# Fitting a minibinder to the flagellar assembly factor FliW

This site on FliW, from Bacillaceae, poses a problem of mixed chemistry. Aromatic and aliphatic side chains lie among acidic residues, lysines and polar backbone groups. A binder that covers such a surface displaces water, and must make up for the hydrogen bonds that water provided.

Target sequence: MKVATKYFGEVTVEDKEIVHFSQGLPGFRHINEFILLPLPDAPMYSVLQAVGEKETAFVTANPYLFFKDYEFDIDENSKVELQLETPEDVGLYCVLTVRDPFRESTINLQAPVVINKRTNQAKQLILNSSRYHTKHGIADQKAGDEHVNP

Starting minibinder, 92 residues: MSKKKKRKDGWRVVNESDEMKEARKLLKEARKKGVDVDKFNREKGIPVAVDPNGIIKLIVPAGLTEEEKKEEREKTKKKLIKEYKKEIKKRQ

Backbone model:
Amino acid sequence: MKVATKYFGEVTVEDKEIVHFSQGLPGFRHINEFILLPLPDAPMYSVLQAVGEKETAFVTANPYLFFKDYEFDIDENSKVELQLETPEDVGLYCVLTVRDPFRESTINLQAPVVINKRTNQAKQLILNSSRYHTKHGIADQKAGDEHVNP
Amino acid sequence: MSKKKKRKDGWRVVNESDEMKEARKLLKEARKKGVDVDKFNREKGIPVAVDPNGIIKLIVPAGLTEEEKKEEREKTKKKLIKEYKKEIKKRQ
């Protein structure tokens, strides 16, 4: 199928590549289908692109690129909802708020996106932790001291 | 019969330690030799998820103490290194 994208023009993807958010994303509950597109020259970043809504796209990264101490729970209800059966199923992405210059960008550690790599079912979790917020500077060394950038 | 109840429902996702550098190297080498690392990890019972760039996420039972998590990291590291060295040697 063909998908209009915010950053890459029109791309052709197979139906099995569609990532399904049965409950949508917070703030975008009407959108249940996304595709995950690696940045060509920086594949540690990917764009989570809404199917059917070109302007809705989120730059994401594996949070461990920036925050070595990041850890969180996937609760039993979320495991069941996502059909997570073995550890290898887990794909992990956190949404960035991109700034210019890029070093001023922030990453949302409060709401990781978990994708079951086998089934392409996905959910954005909302963590109940005092350590993690929606904006952590990617140039910071630790989430624990939370150097919140304005 | 009331006991100390520690719920171990769910999973905890943790980062690899710096000491996992050898494990990352072995995973990269295995991928170059055609190993499907997710399938291999599942078959060998290695509780990690690996992203396309080789970053390892360790998956452990929720509710472990910090000491228990350290033990799980070490156990998983040793098992990963052992199994991947054997598989890479087999494919030389």

All structures and outcomes here are computed predictions, with nothing measured at the bench. Each variant makes a mutation in the binder and is compared with the running best, initially the starting design.

## The binder's second and third strands

I55K alters a third-strand isoleucine that rests against the target's Asn62 and Leu65. This variant is expected to be a much weaker binder and is dropped. No reliable bound structure emerges, so the lysine's contacts are unknown. A plausible cause is the cost of putting a charge where a nonpolar side chain meets a leucine.

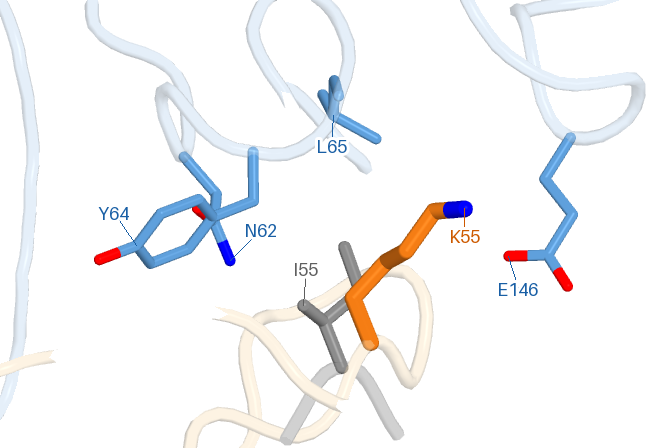
I55K near Asn62, Tyr64 and Leu65, with the old side chain in gray, the new one in orange and target residues in blue. Dashes in these pictures mark polar contacts in a single prediction; the text counts only contacts that most of the models share.

V50Q changes a second-strand valine whose backbone hydrogen-bonds to the target's Lys117. The prediction is a weaker binder, so valine stays. The variant's placement on FliW is uncertain. Glutamine could make the same backbone bond, which suggests that valine's strand-favoring shape may help hold this segment in position.

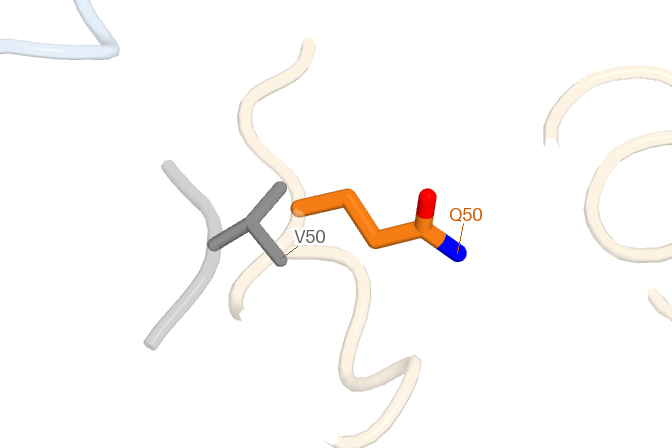
V50Q, with no target residue near enough to be drawn.

## The loop before the first strand and the patch around target Tyr64

D9K reverses the charge of a binder loop residue lying against the target's Glu76. The variant is expected to be a stronger binder and becomes the running best. Lys9 only grazes the target's Asp75 and Glu76, while binder Arg42 gains salt bridges to the target's Glu88 and Asp89. The lysine's own contacts explain little, and the benefit may come from how this particular design resettles on FliW.

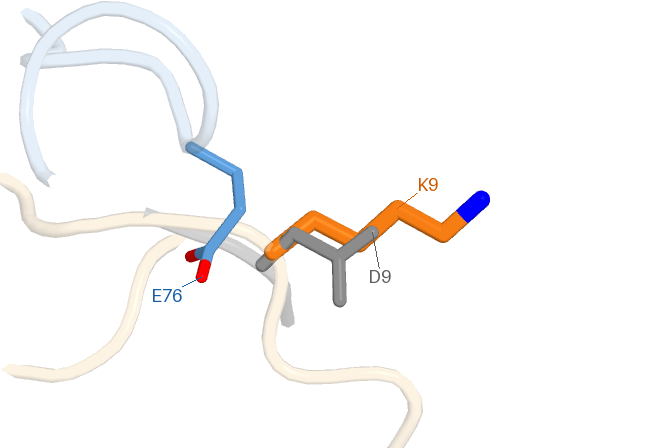
D9K beside the target's Glu76.

In the third strand, K57M replaces a lysine that lies against the target's Tyr64, Val90 and Leu92. A much stronger binder is predicted, and the running best becomes D9K+K57M. Met57 keeps the contacts with Tyr64 and Leu92, and the backbone of binder Val13 gains a hydrogen bond to that tyrosine. Methionine offers similar length and flexibility without a charge, which probably makes it cheaper to bury against this hydrophobic patch.

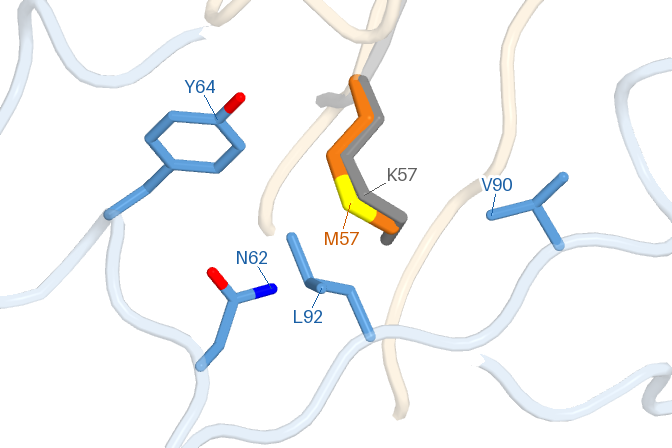
K57M among the target's Asn62, Tyr64, Val90 and Leu92.

G10W puts a large ring on a loop residue that only brushes the target's Ile74, Asp75 and Glu76. Predicted binding is about the same, so glycine remains. Trp10 lies along target residues Asp73 through Glu76, binder Lys9 settles against Glu76, and binder Arg42 adds a salt bridge to the target's Glu85. Covering such a largely acidic stretch with an aromatic ring may earn little.

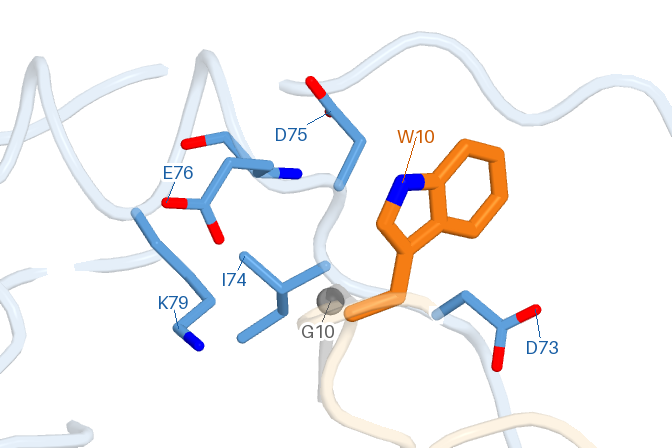
G10W alongside target residues Asp73 through Glu76 and Lys79.

N15G removes a first-strand side chain that touches the target's Tyr64 and Lys68 and hydrogen-bonds to the backbone of the latter. The result is expected to be a stronger binder, making D9K+K57M+N15G the running best. Gly15 bonds to Tyr64 through its own backbone. Binder Lys9 gains contact with the target's Glu76, while binder Val14 and Pro47 lose theirs with the target's Glu71 and Pro87, respectively. Glycine's freedom may let the strand seat itself more comfortably.

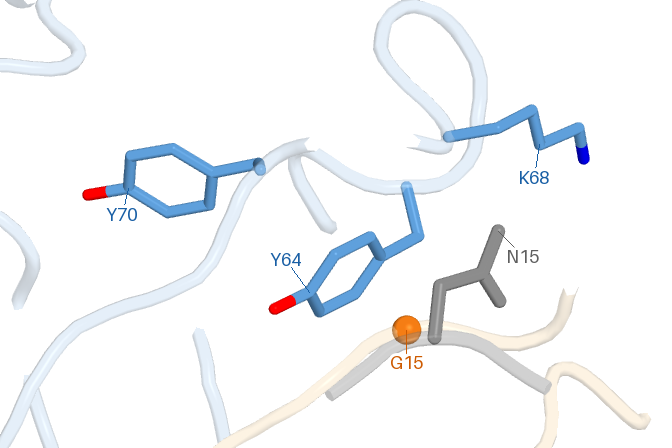
N15G near the target's Tyr64, Lys68 and Tyr70.

## Along the paired strands

V13I enlarges a first-strand valine that sits against the target's Tyr64, Phe72 and Ile74, with backbone hydrogen bonds to Tyr64 and Phe72. The variant is expected to bind about as well as the running best and is not kept. Ile13 reproduces all these interactions, so the site appears to accept an extra carbon without rewarding it.

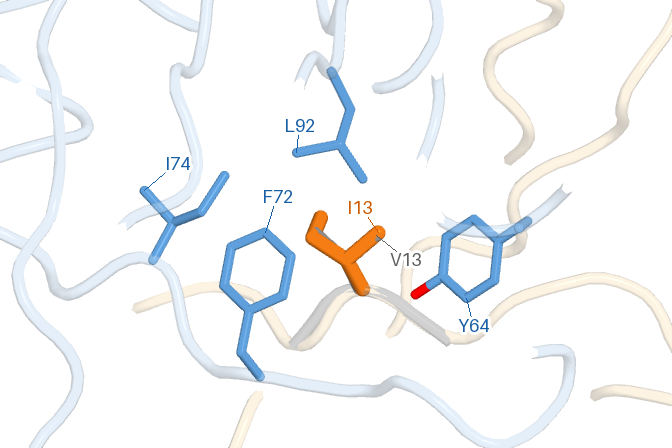
V13I among the target's Tyr64, Phe72, Ile74 and Leu92.

K9E places an acid in the binder's loop, where Lys9 now leans on the target's Glu76 and makes a backbone hydrogen bond to the target's Lys79. Little changes in predicted binding, and lysine stays. Glu9 keeps both interactions despite the like charge of Glu76 nearby. This argues against reading the earlier gain from D9K as simple charge attraction.

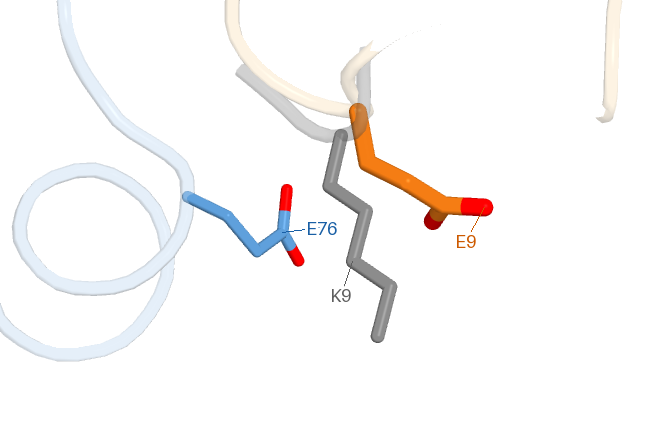
K9E next to the target's Glu76.

V13W brings a bulky aromatic group to the valine position facing the target's Tyr64, Phe72 and Ile74. This is expected to be a far weaker binder and is discarded. Trp13 also reaches the target's Val90 and Leu92 and still pairs with the Phe72 backbone. However, binder positions 13 and 15 lose their backbone bonds to Tyr64, and binder Arg12 loses contact with Phe72. Since isoleucine fits, the likely problem is bulk that pushes the strand out of place.

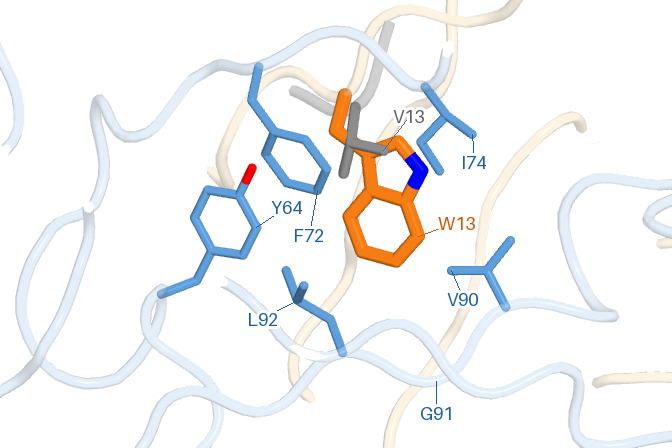
V13W with the target's Tyr64, Phe72, Ile74, Val90 and Leu92.

Farther along the first strand, E16Y replaces a glutamate in only glancing contact with the target's Lys68. Neither a stronger nor a weaker binder is predicted, and the running best holds. Tyr16 hardly reaches Lys68 either, although binder Pro47 regains contact with the target's Pro87. The ring seems to find no surface to cover.

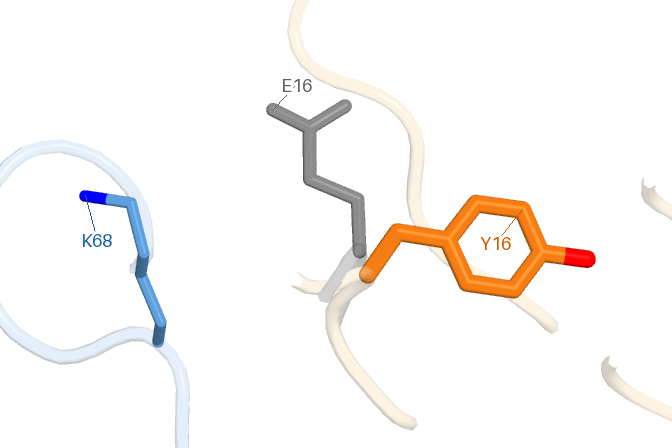
E16Y near the target's Lys68.

K9D restores the original aspartate in place of the lysine that touches the target's Glu76 and bonds through its backbone to Lys79. Expected binding is essentially unchanged, so Lys9 is retained. Asp9 keeps both interactions, with its charge close to that of Glu76. The earlier advantage of lysine thus seems to depend on context, fading once K57M+N15G is present.

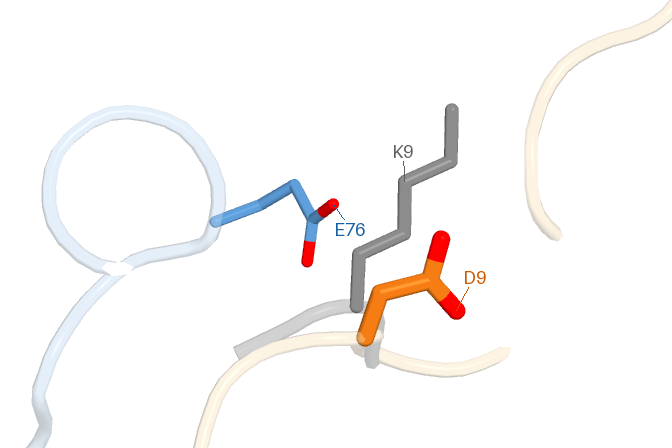
K9D beside the target's Glu76.

G10A adds a methyl group to the loop glycine, which now skims the target's Ile74, Asp75, Glu76 and Lys79. The variant is predicted to be a comparable binder and is set aside. Ala10 rests on Asp75. As with tryptophan here, nonpolar contact with an acidic surface appears to be worth little.

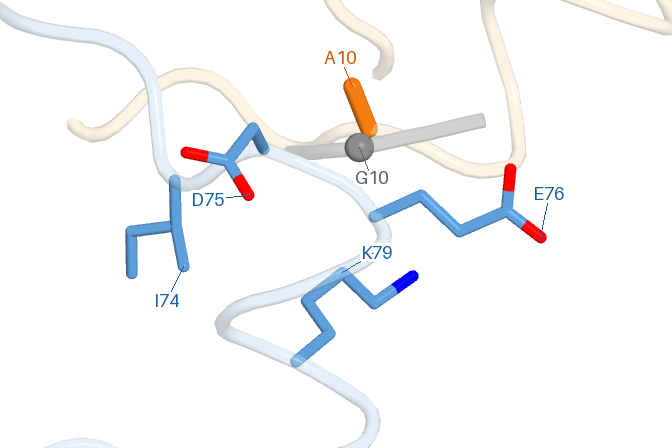
G10A near the target's Ile74, Asp75, Glu76 and Lys79.

A62K lengthens an alanine in the loop after the binder's third strand, just within reach of the target's Asp73. Binding is expected to stay level, and alanine is kept. Lys62 touches Asp73 without forming a salt bridge, and binder Arg24 gains a hydrogen bond to the target's His147. Water may screen the opposite charges too well for their proximity to help.

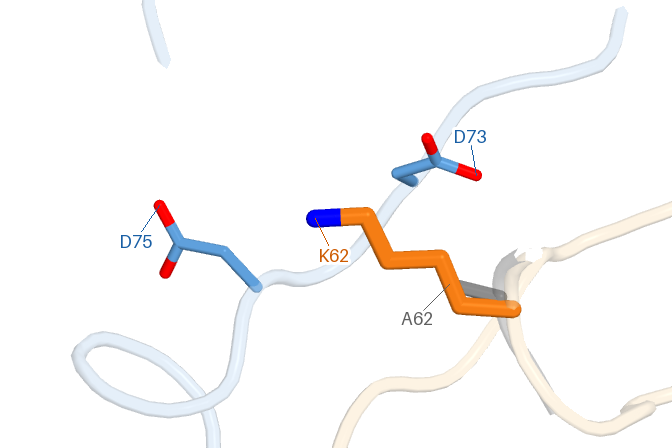
A62K with the target's Asp73 and Asp75.

W11V shrinks a first-strand tryptophan whose backbone pairs with the target's Ile74. Trp11 also nestles among the target's Lys79, Leu84, Glu85, Thr86, Pro87 and Val90. A much weaker binder is expected, and the mutation is rejected. The variant cannot be placed on FliW with confidence. Valine is probably too small to span this surface, which suggests that the broad indole ring serves as an anchor.

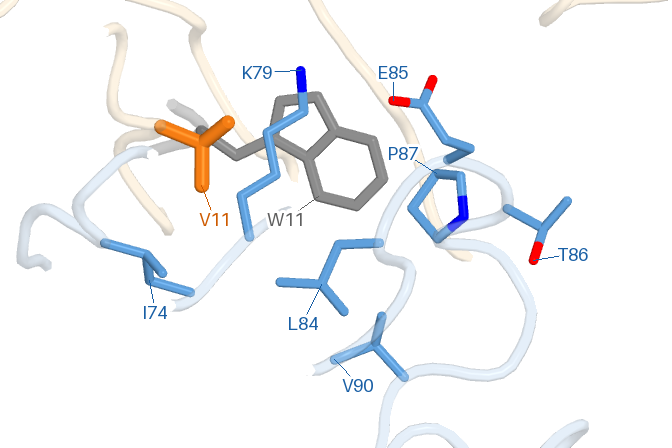
W11V amid the target's Ile74, Lys79, Leu84 through Pro87, and Val90.

Next door, R12L replaces an arginine that touches the target's Glu71 and Phe72 and forms salt bridges with Glu71 and Asp73. The prediction is a binder of similar strength, leaving the running best as it is. Leu12 still touches Glu71 and Phe72, but the salt bridges are gone. Binder Val14 regains contact with Glu71, and binder Gly15 loses its bond to the target's Tyr64. Either these changes offset one another or the bridges contribute little, as is common for charges exposed to water.

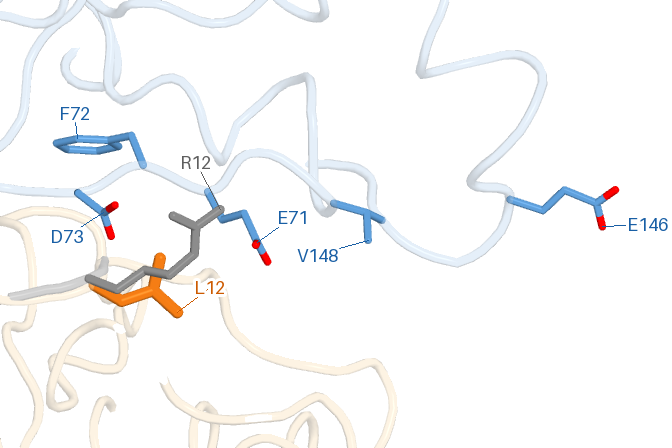
R12L facing the target's Glu71, Phe72 and Asp73.

## The flanks of the binder's first strand

K9G strips the side chain from the loop lysine, which contacts the target's Glu76 and has a backbone bond to Lys79. Predicted binding hardly moves, and the mutation is not carried forward. Gly9 loses the Glu76 contact but keeps the backbone bond. That bond survives with lysine, glutamate, aspartate and glycine, which may explain why the side chain matters so little in this background.

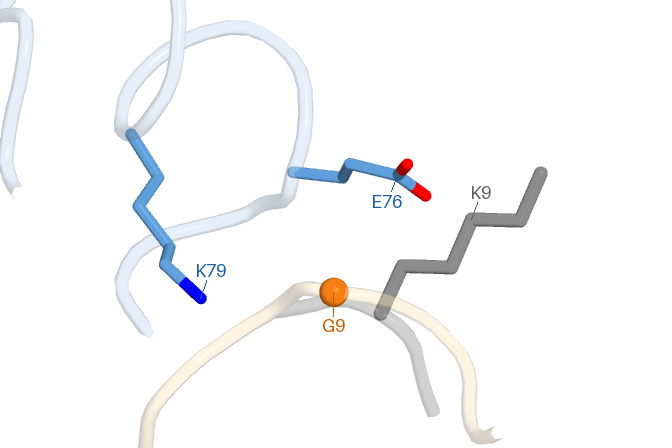
K9G near the target's Glu76 and Lys79.

E16R reverses the charge of the first-strand glutamate at the fringe of the target's Lys68. This variant is expected to be about as strong a binder, so Glu16 remains. Arg16 lies against the target's Tyr64 and Lys68 and hydrogen-bonds to the Tyr64 backbone, while binder Val13 loses its own bond to that tyrosine. The gain and the loss may roughly cancel.

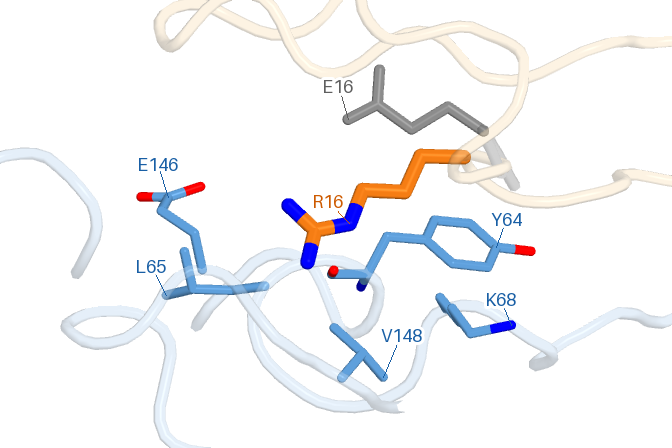
E16R with the target's Tyr64, Leu65 and Lys68.

K8R exchanges one positive side chain for another at a loop position that scarcely meets the target's Asp73. No appreciable change in binding is predicted, and Lys8 stays. Arg8 makes only a faint contact with the target's Glu76, so the position is probably too peripheral for this exchange to matter.

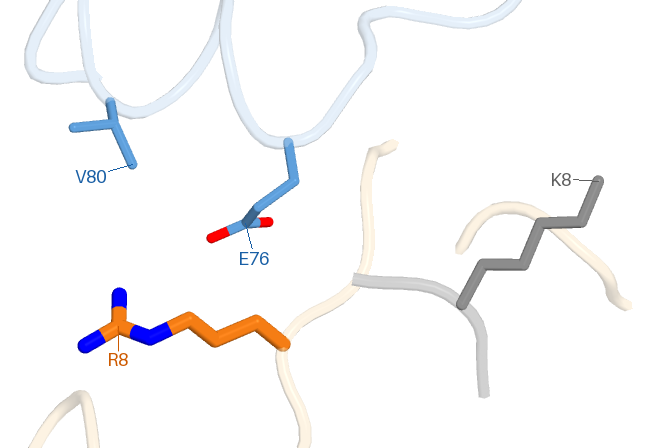
K8R near the target's Glu76 and Val80, with the old binder superimposed on the new pose.

## What FliW wants from a binder

The best design overall is D9K+K57M+N15G, which is expected to be a much stronger binder than the starting design and has a confidently predicted interface.

Final sequence: MSKKKKRKKGWRVVGESDEMKEARKLLKEARKKGVDVDKFNREKGIPVAVDPNGIIMLIVPAGLTEEEKKEEREKTKKKLIKEYKKEIKKRQ

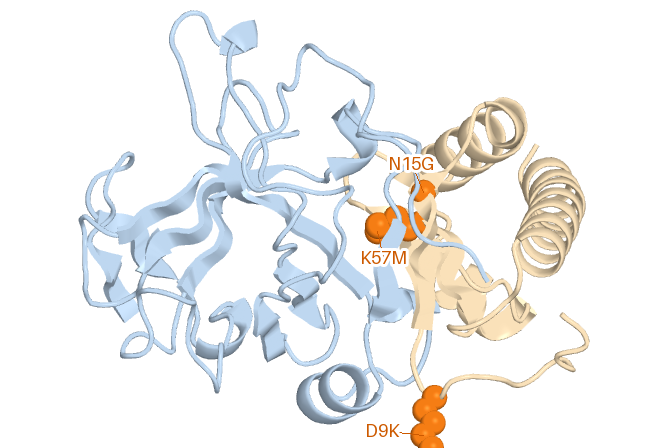
The whole final complex, with FliW in pale blue, the binder in pale orange and the side chains that differ from the start as orange spheres.

The predictions favor a binder strand that pairs with the target's backbone at Phe72 and Ile74, with side chains sized to their sites. Binder position 11 suits a broad tryptophan reaching toward the target's Leu84, Pro87 and Val90. Position 13 suits a compact valine or isoleucine, and position 15 does better with glycine than asparagine beside the target's Tyr64.

On the other binder strands, they favor nonpolar residues: methionine at 57 against the target's Tyr64 and Leu92, isoleucine at 55 against Leu65, and valine at 50, whose backbone meets the target's Lys117.

The changes tried at binder positions 8, 10, 12, 16 and 62 make little predicted difference, and lysine at 9 helps only in the starting background, so added contacts or complementary charges are no guarantee of a gain. The choices to avoid, by these predictions, are lysine at 55 or 57, glutamine at 50, a side chain as small as valine at 11, and one as bulky as tryptophan at 13.